# Changing a minibinder against a phage transglycosylase domain

The target is transglycosylase SLT domain 1 from an uncultured Caudovirales phage: MPAHTEAATRGDCPQHHAILKRYGLPPKIFGPIAYRESRCSFTSISAIRKSTGRPDVGLLQIQGSWKTVTHRVCRLKPNENHIVALTRPDCQLRVAAYLYADGKGLGHWRATSGTHG

The starting design is a 94-residue minibinder: NKTKTFTVLVRKVDGKYKVLLILLSTDEMATIELSEDYTEKTILEELLKAGMKLVSENELKQVAKEIKKAIKEFDKQPGLKLLIATFSVKSDDN

In silico complex, binder last:
């Protein structure tokens, strides 16, 4: 069985489809978004946004301004830093799933290109 | 007697170290980028350019030493994508 299978994909992060699906994030939708946001990387951290003083973090570039949501969704202790927590795939994807389900849905990733945040 | 506690997140992208520094008590953050020939002095220079309003230059000198240690630890682990390190420095406050 192949340890690593990568077709000649050009923009949908197939290596992450299973984990996206596990968190309720349809891979046909979120695979291409993940490619555009982070080039498929859970450890991607953007520059500090001047508007928030926070970076965007991870596969789907979760905004660092989601401090309270991140603490609640990832069940963080009061002394845990939410940016550090967002570097963990489980926390990133739980926050992404929360945002996807929150009435705005894909509105949190409207641009997908990530060019203007 | 008093200390300030920081977390750094270290990555390497396109031959450059990207470091996110967080002052844990306030969530004040800064990023710096370092070439592979970094020194404690160039780390401090980048920290001063980035600026952290709640962190003195003397405190940043100590932070630069800790960042150098973190980058060396990151480099000891081939294939590591992200290193997270937490440390304290002696505060000028109090």

The target site combines loop residues, including Thr43 to Ile48, Arg54, Pro55 and Asn81, with helical residues Lys67, Ile83, Val84 and Thr87. It offers hydrophobic side chains beside polar groups and positive charges, and the binder meets it with four strands and nearby loops. All structures and outcomes here are computed, not measured, and real binding may differ.

## L20K and L82A

What happens with lysine at binder position 20 and alanine at 82? The candidate ranks far below the starting design, with no reliable placement on the target. Binder Leu20, on strand 2, lies near target Ile45, Ile48, Pro55 and Ile83, an unlikely home for a charge. Binder Leu82, in a loop, rests against target Thr43 and Thr87, which alanine may not reach.

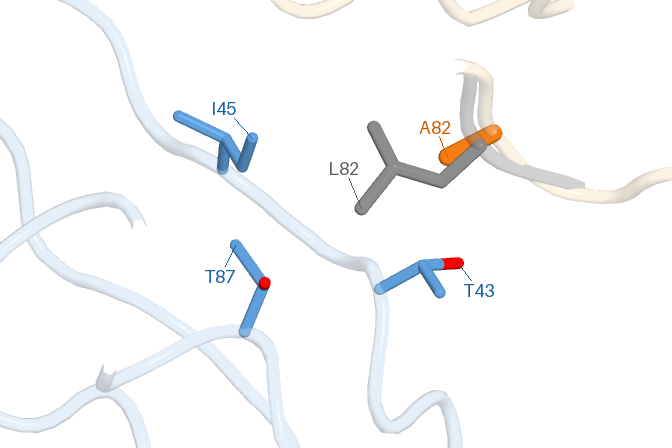
L82A is overlaid on the earlier pose near target Thr43, Ile45 and Thr87, with the old side chain gray, the new one orange and target residues blue. In every panel, a dashed line is a polar contact in that particular model; the text counts only contacts that most of the models share.

## L9D and L82A

How does L82A fare alongside aspartate at position 9? The predicted effect is strongly negative, and the binder's position becomes uncertain. Its Leu9, on strand 1, normally covers target Ile45. A carboxylate there would probably give up water without finding a polar partner, although the shortened residue 82 may also contribute.

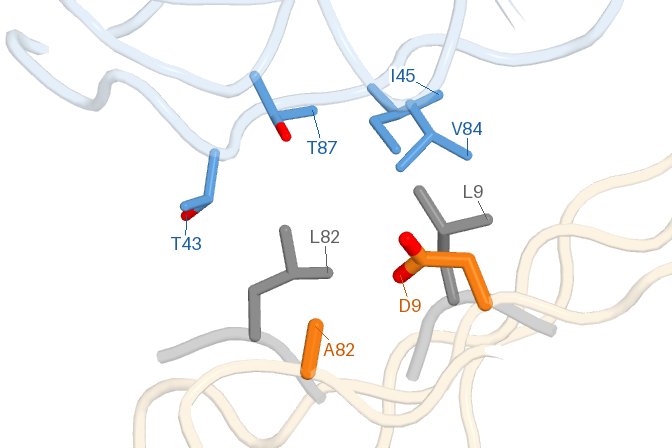
L9D and L82A appear with target Thr43, Ile45, Val84 and Thr87.

## R11L, L20I and L82Q

What do leucine at 11, isoleucine at 20 and glutamine at 82 do? They rank much worse, yielding no dependable complex. Binder Arg11, on strand 1, both lies against target Ile45 and hydrogen-bonds to its backbone. A leucine side chain cannot make that bond, while glutamine makes the binder's loop contact more polar.

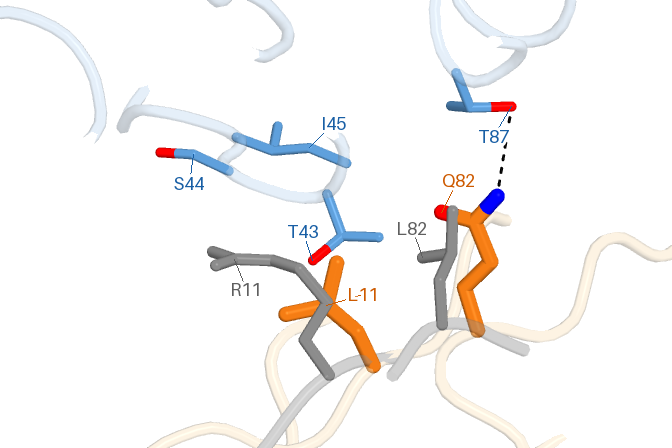
L82Q and R11L are shown beside target Thr43, Ser44, Ile45 and Thr87.

## M29Q, K81W and L82M

What follows from glutamine at 29, tryptophan at 81 and methionine at 82? The set is predicted to be very damaging, and no clear binding arrangement emerges. Binder Met29, on strand 3, sits among target Ile48, Arg54 and Ile83, where glutamine may be too polar. The other changes alter both binder loop residues touching target Thr43.

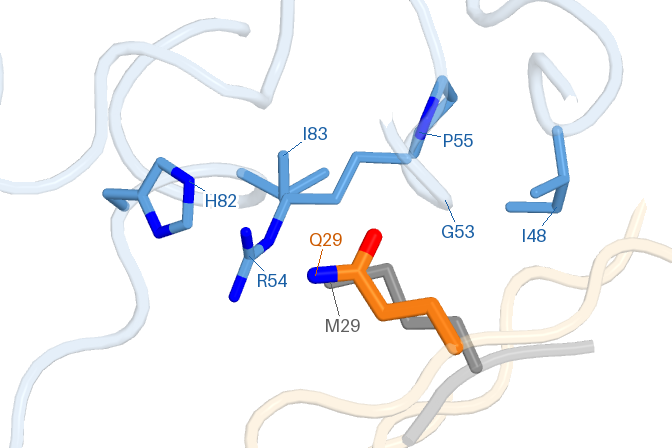
M29Q is drawn among target Ile48, Arg54, Pro55 and Ile83.

## R11Y, D27M and I84F

How do tyrosine at 11, methionine at 27 and phenylalanine at 84 compare? They are far inferior by the score, leaving the new contacts unknown. Binder Asp27, on strand 3, forms a salt bridge with target Lys67 and a hydrogen bond with target Asn81, and methionine replaces neither. On strand 4, phenylalanine may crowd the spot where binder Ile84 meets target Val84.

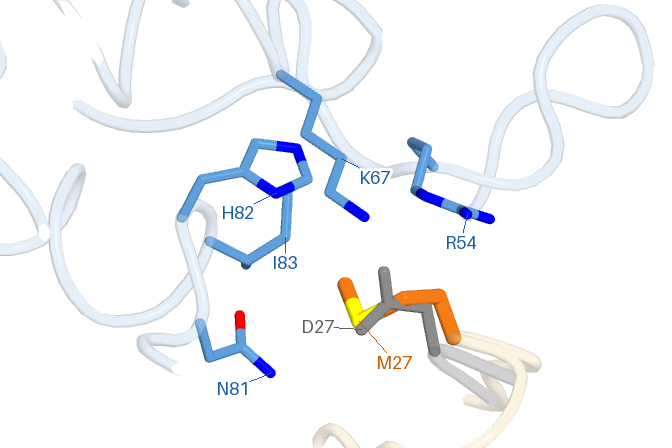
D27M appears near target Arg54, Lys67 and Asn81.

## T7L and L82R

What about leucine at 7 with arginine at 82? This candidate ranks much lower and cannot be placed reliably. Binder Thr7, on strand 1, only grazes target Val84 in the starting design. Arginine brings a long, charged side chain to where leucine fits against target Thr43 and Thr87, a plausible source of trouble.

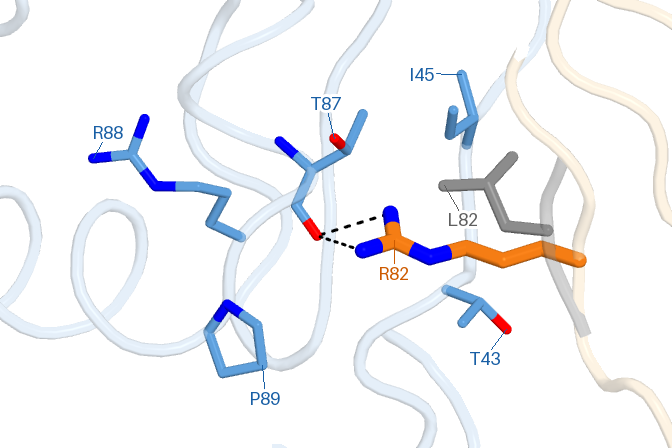
L82R is shown with target Thr43, Ile45, Thr87 and Arg88.

## L9F, L20E and D27N

Where do phenylalanine at 9, glutamate at 20 and asparagine at 27 lead? The result ranks far worse, without a trustworthy bound structure. Asparagine keeps roughly the shape of binder Asp27 but lacks the charge that pairs with target Lys67. Glutamate adds charge near hydrophobic residues and phenylalanine adds bulk at target Ile45, so several causes are possible.

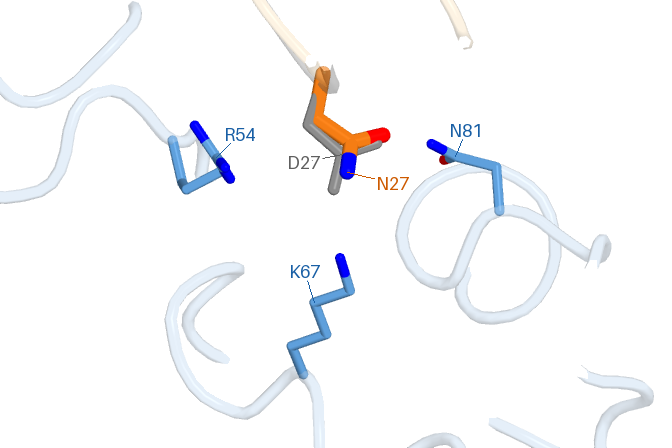
D27N is overlaid on the earlier pose beside target Arg54, Lys67 and Asn81.

## I22W and K81L

What is the effect of tryptophan at 22 and leucine at 81? It is predicted to be strongly negative, with the binder's placement in doubt. Binder Ile22, on strand 2, nestles against target Asn81 and Ile83, where a large indole ring may not fit. Replacing binder Lys81 could also disturb its contact with target Thr43.

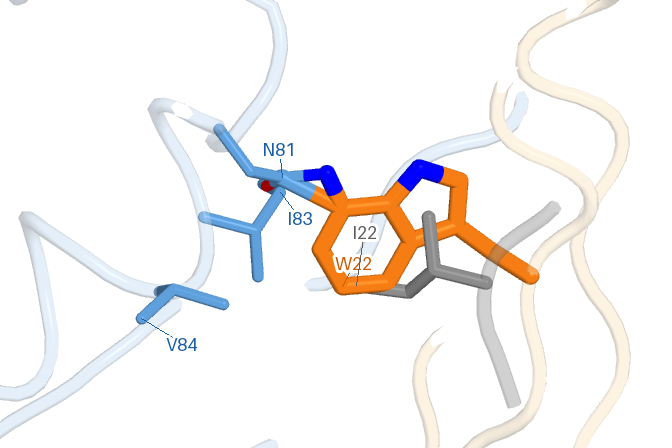
I22W is drawn beside target Asn81, Ile83 and Val84.

## R11E, L20V and I84V

How does the binder respond to glutamate at 11 and valines at 20 and 84? It ranks far lower, and no convincing complex forms in the prediction. Unlike arginine, the glutamate side chain cannot donate a hydrogen bond to the backbone of target Ile45. Both valines also trim hydrophobic surface. The starting design remains the best design so far.

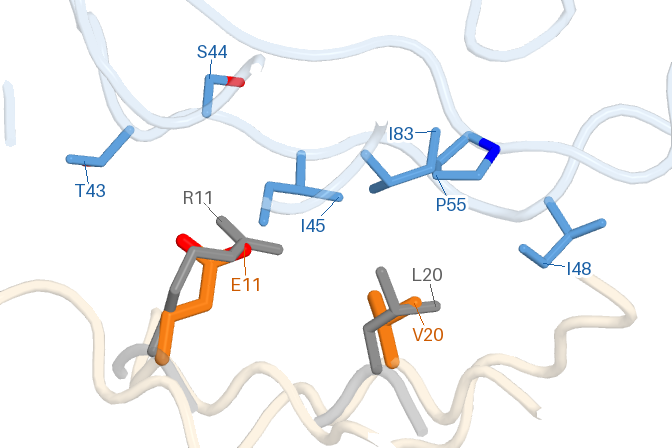
R11E and L20V appear with target Thr43, Ser44, Ile45 and Ile48.

## V8A, T31S and E73D

What comes of alanine at 8, serine at 31 and aspartate at 73? The candidate ranks better and becomes the best design so far, so all three changes carry forward. Binder Ser31, on strand 3, keeps threonine's contact with target Ile48. Binder positions 8, on strand 1, and 73, on helix 2, have no lasting target contact before or after.

Elsewhere, binder Thr7 now settles against target Val84, and binder Leu20 against target Ile48. The smaller side chains may let the sheet sit a little differently, but no single change can take the credit.

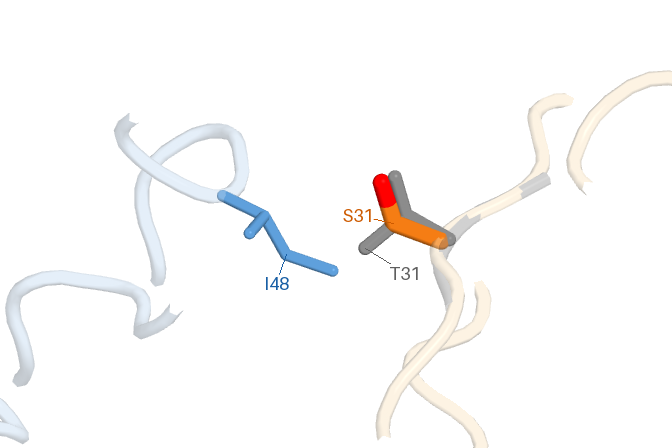
T31S is shown next to target Ile48.

## L9N and K81Y

What do asparagine at 9 and tyrosine at 81 bring to this design? They are predicted to be highly damaging, and the interface can no longer be modelled with confidence. Like aspartate earlier, asparagine puts a polar group where binder Leu9 covers target Ile45. That suggests a need for hydrophobicity, though the tyrosine near target Thr43 may share the blame.

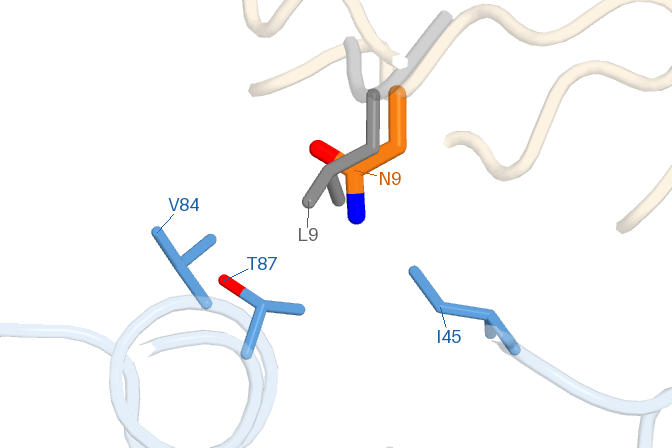
L9N appears beside target Ile45, Val84 and Thr87.

## L24N and L82N

What if the loop leucines at 24 and 82 both become asparagine? The candidate is much inferior by the score. Binder residue 24 loses its contact with target Asn81, while residue 82 leaves target Thr87 and only brushes Thr43. Even these polar target residues seem better served by leucine's nonpolar surface than by a small amide.

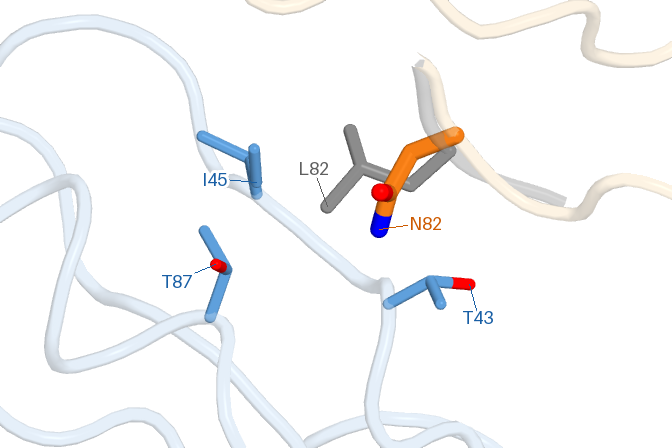
L82N is drawn with target Thr43, Ile45 and Thr87.

## L20V, E28N and T42S

How do valine at 20, asparagine at 28 and serine at 42 fare? They are predicted to be tolerated, ranking about level, and are not kept. Binder Val20 only skims target Ile48, and binder positions 28 and 42 still make no steady target contact. Perhaps in compensation, binder Arg11 gains a hydrogen bond to the backbone of target Thr43 and contact with Ser44, while binder Ser31 reaches target Ala47.

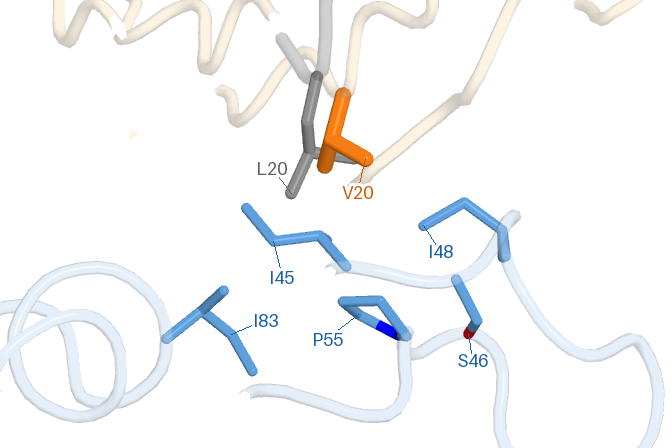
L20V is shown among target Ile45, Ser46, Ile48, Pro55 and Ile83.

## R11L, I22Y and L24V

What results from leucine at 11, tyrosine at 22 and valine at 24? The design ranks much worse. Binder Leu11 loses the hydrogen bond to target Ile45, binder Tyr22 keeps target Asn81 but not Ile83, and binder Val24 falls out of contact. Unchanged binder Leu9 and Asp27 also lose their links to target Ile45 and Asn81, respectively, suggesting that the wider interface loosens.

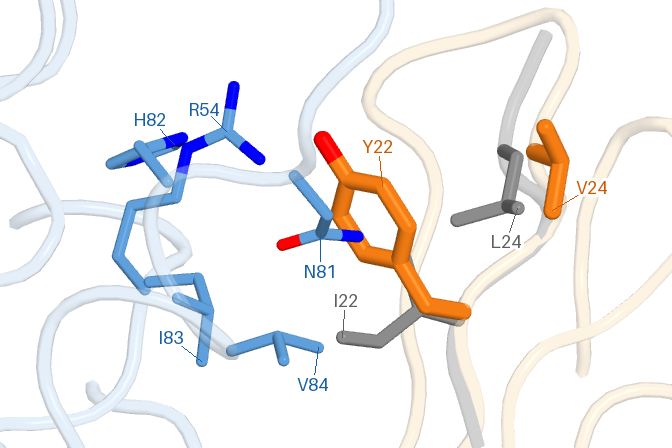
I22Y and L24V appear near target Arg54, Asn81, Ile83 and Val84.

## L9F and L20V

How does phenylalanine at 9 combine with valine at 20? The pair ranks far lower. Binder Phe9 touches more of the target than leucine does, adding Ile83, Val84 and Thr87, while binder Val20 makes only faint contact. However, binder Thr7 and Ile84 lose target Val84, and binder Ile22 loses target Asn81. Since L20V is tolerated in another combination, the ring is the likelier culprit, perhaps displacing its neighbours.

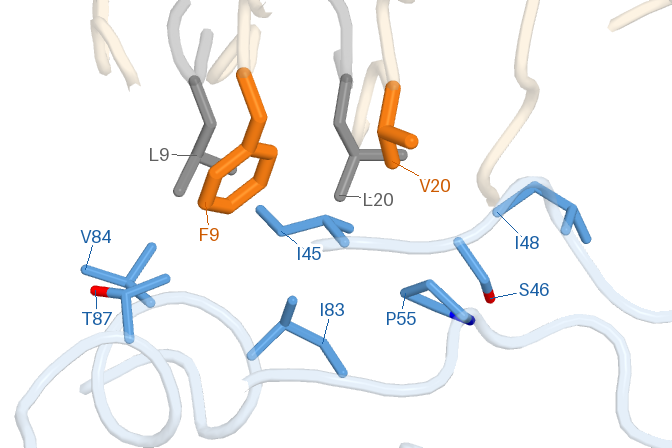
L9F and L20V are drawn with target Ile45, Ile48, Ile83, Val84 and Thr87.

## R11A and I84A

What happens with alanine at both 11 and 84? The predicted effect is negative. Neither short side chain keeps a steady contact, so the binder gives up arginine's hold on target Ile45 and isoleucine's on target Val84. Binder Leu82 picks up contact with target Ile45, apparently too little to compensate.

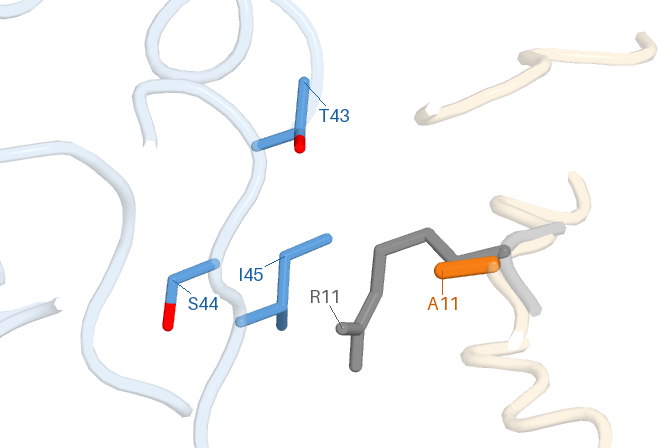
R11A is shown beside target Thr43, Ser44 and Ile45.

## R11G, I22L and D27S

Where do glycine at 11, leucine at 22 and serine at 27 place the design? It is far inferior by the score. Binder Gly11 loses contact, and binder Leu22 scarcely reaches target Asn81 and Ile83. Binder Ser27 forfeits the salt bridge to target Lys67 and the hydrogen bond to Asn81, merely grazing Arg54. Losing polar attachments on both sides of the site probably outweighs the new packing by binder Met29 and Leu82.

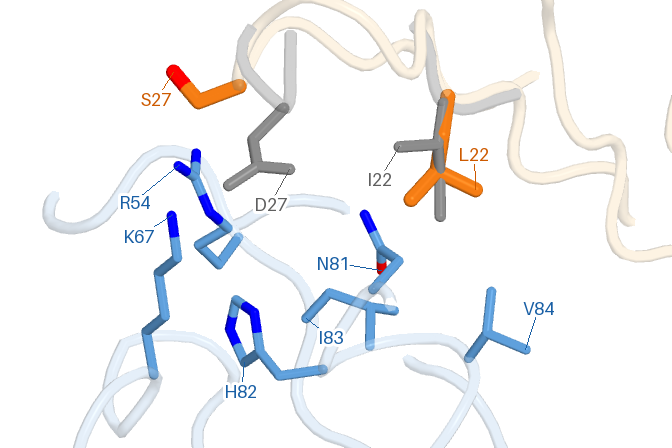
D27S and I22L appear with target Arg54, Lys67, Asn81 and Ile83.

## R11H, L20F and I22A

What about histidine at 11, phenylalanine at 20 and alanine at 22? The combination is predicted to be severely damaging. Binder Phe20 trades target Ile48 for Pro55 and Ile83, while binder His11 and Ala22 keep only glancing contacts. Target Asn81 also loses its packing with binder Leu24 and its hydrogen bond to binder Asp27. Added bulk at 20 does not seem to replace what is removed nearby.

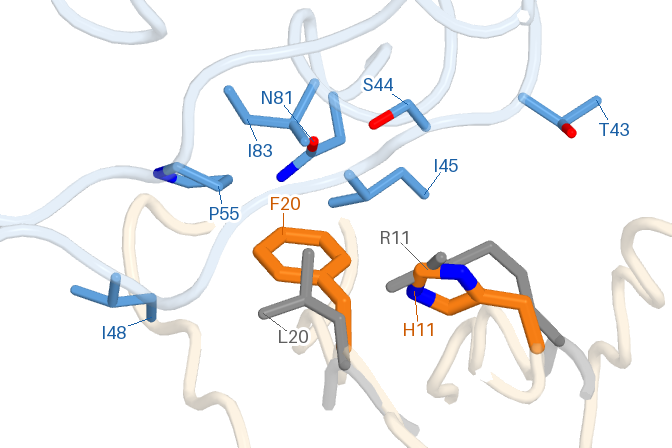
L20F and R11H are drawn near target Thr43, Ile45, Ile48, Pro55 and Ile83.

## V10I and L20V

How does isoleucine at 10 pair with valine at 20? The candidate ranks higher, and both changes are kept. Binder residue 10, on strand 1, has no steady target contact in either form, and binder Val20 eases away from target Ile48. Binder Arg11 adds a hydrogen bond to the backbone of target Thr43 and contact with Ser44. Binder Met29 gains contact with target Ile48, while binder Thr7 leaves target Val84.

The same Arg11 gains appear in the L20V candidate that ranks level, so they alone do not explain the improvement. Binder Ile10 might help through packing within the binder, but it is never tested alone.

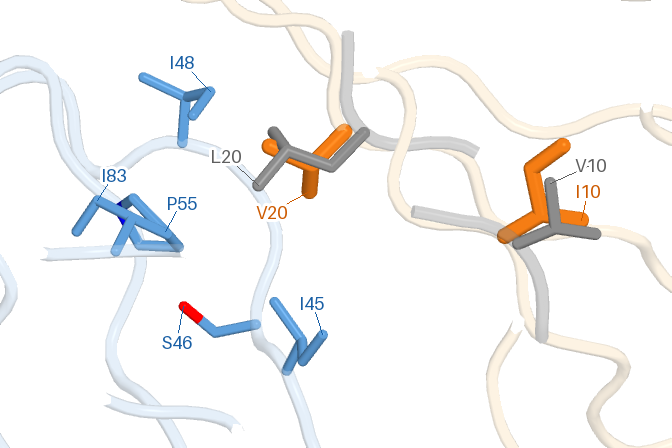
L20V and V10I are shown with target Ile45, Ser46, Ile48, Pro55 and Ile83.

## What the target wants from a binder

The best design overall carries V8A, V10I, L20V, T31S and E73D, ranks better than the start and has a confidently predicted interface: NKTKTFTALIRKVDGKYKVVLILLSTDEMASIELSEDYTEKTILEELLKAGMKLVSENELKQVAKEIKKAIKDFDKQPGLKLLIATFSVKSDDN

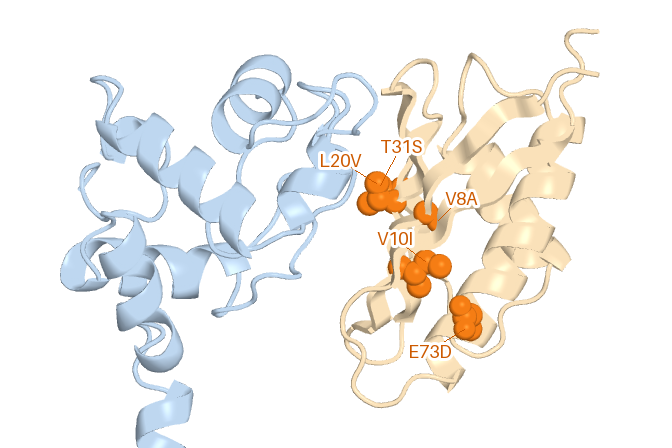
The whole final complex shows the target in pale blue and the binder in pale orange, with side chains that differ from the start as orange spheres.

The predictions favor a face of medium-sized hydrophobic side chains. Binder Leu9 covers target Ile45, binder Ile22 meets target Asn81 and Ile83, binder Met29 lies among target Ile48, Arg54 and Ile83, and binder Ile84 rests on target Val84. From the binder's loops, Leu24 reaches target Asn81 and Leu82 spans target Thr43, Ile45 and Thr87, with binder Lys81 also touching target Thr43.

They also favor charged residues with specific partners: arginine at binder position 11 to donate hydrogen bonds to the backbone of target Thr43 and Ile45, and aspartate at 27 to pair with target Lys67 and Asn81. Modest size suits binder position 20, as leucine or valine, and position 31, where serine in the final design touches target Ala47 and Ile48 and hydrogen-bonds to the latter's backbone.

Because every candidate combines changes, the rules for single positions are inferences. The predictions disfavor candidates that put polar or charged residues at binder positions 9, 20, 29 or 82, place aromatic rings at 9, 20, 22 or 84, or replace Arg11 or Asp27. They favor keeping that contact face and making small, conservative adjustments around it.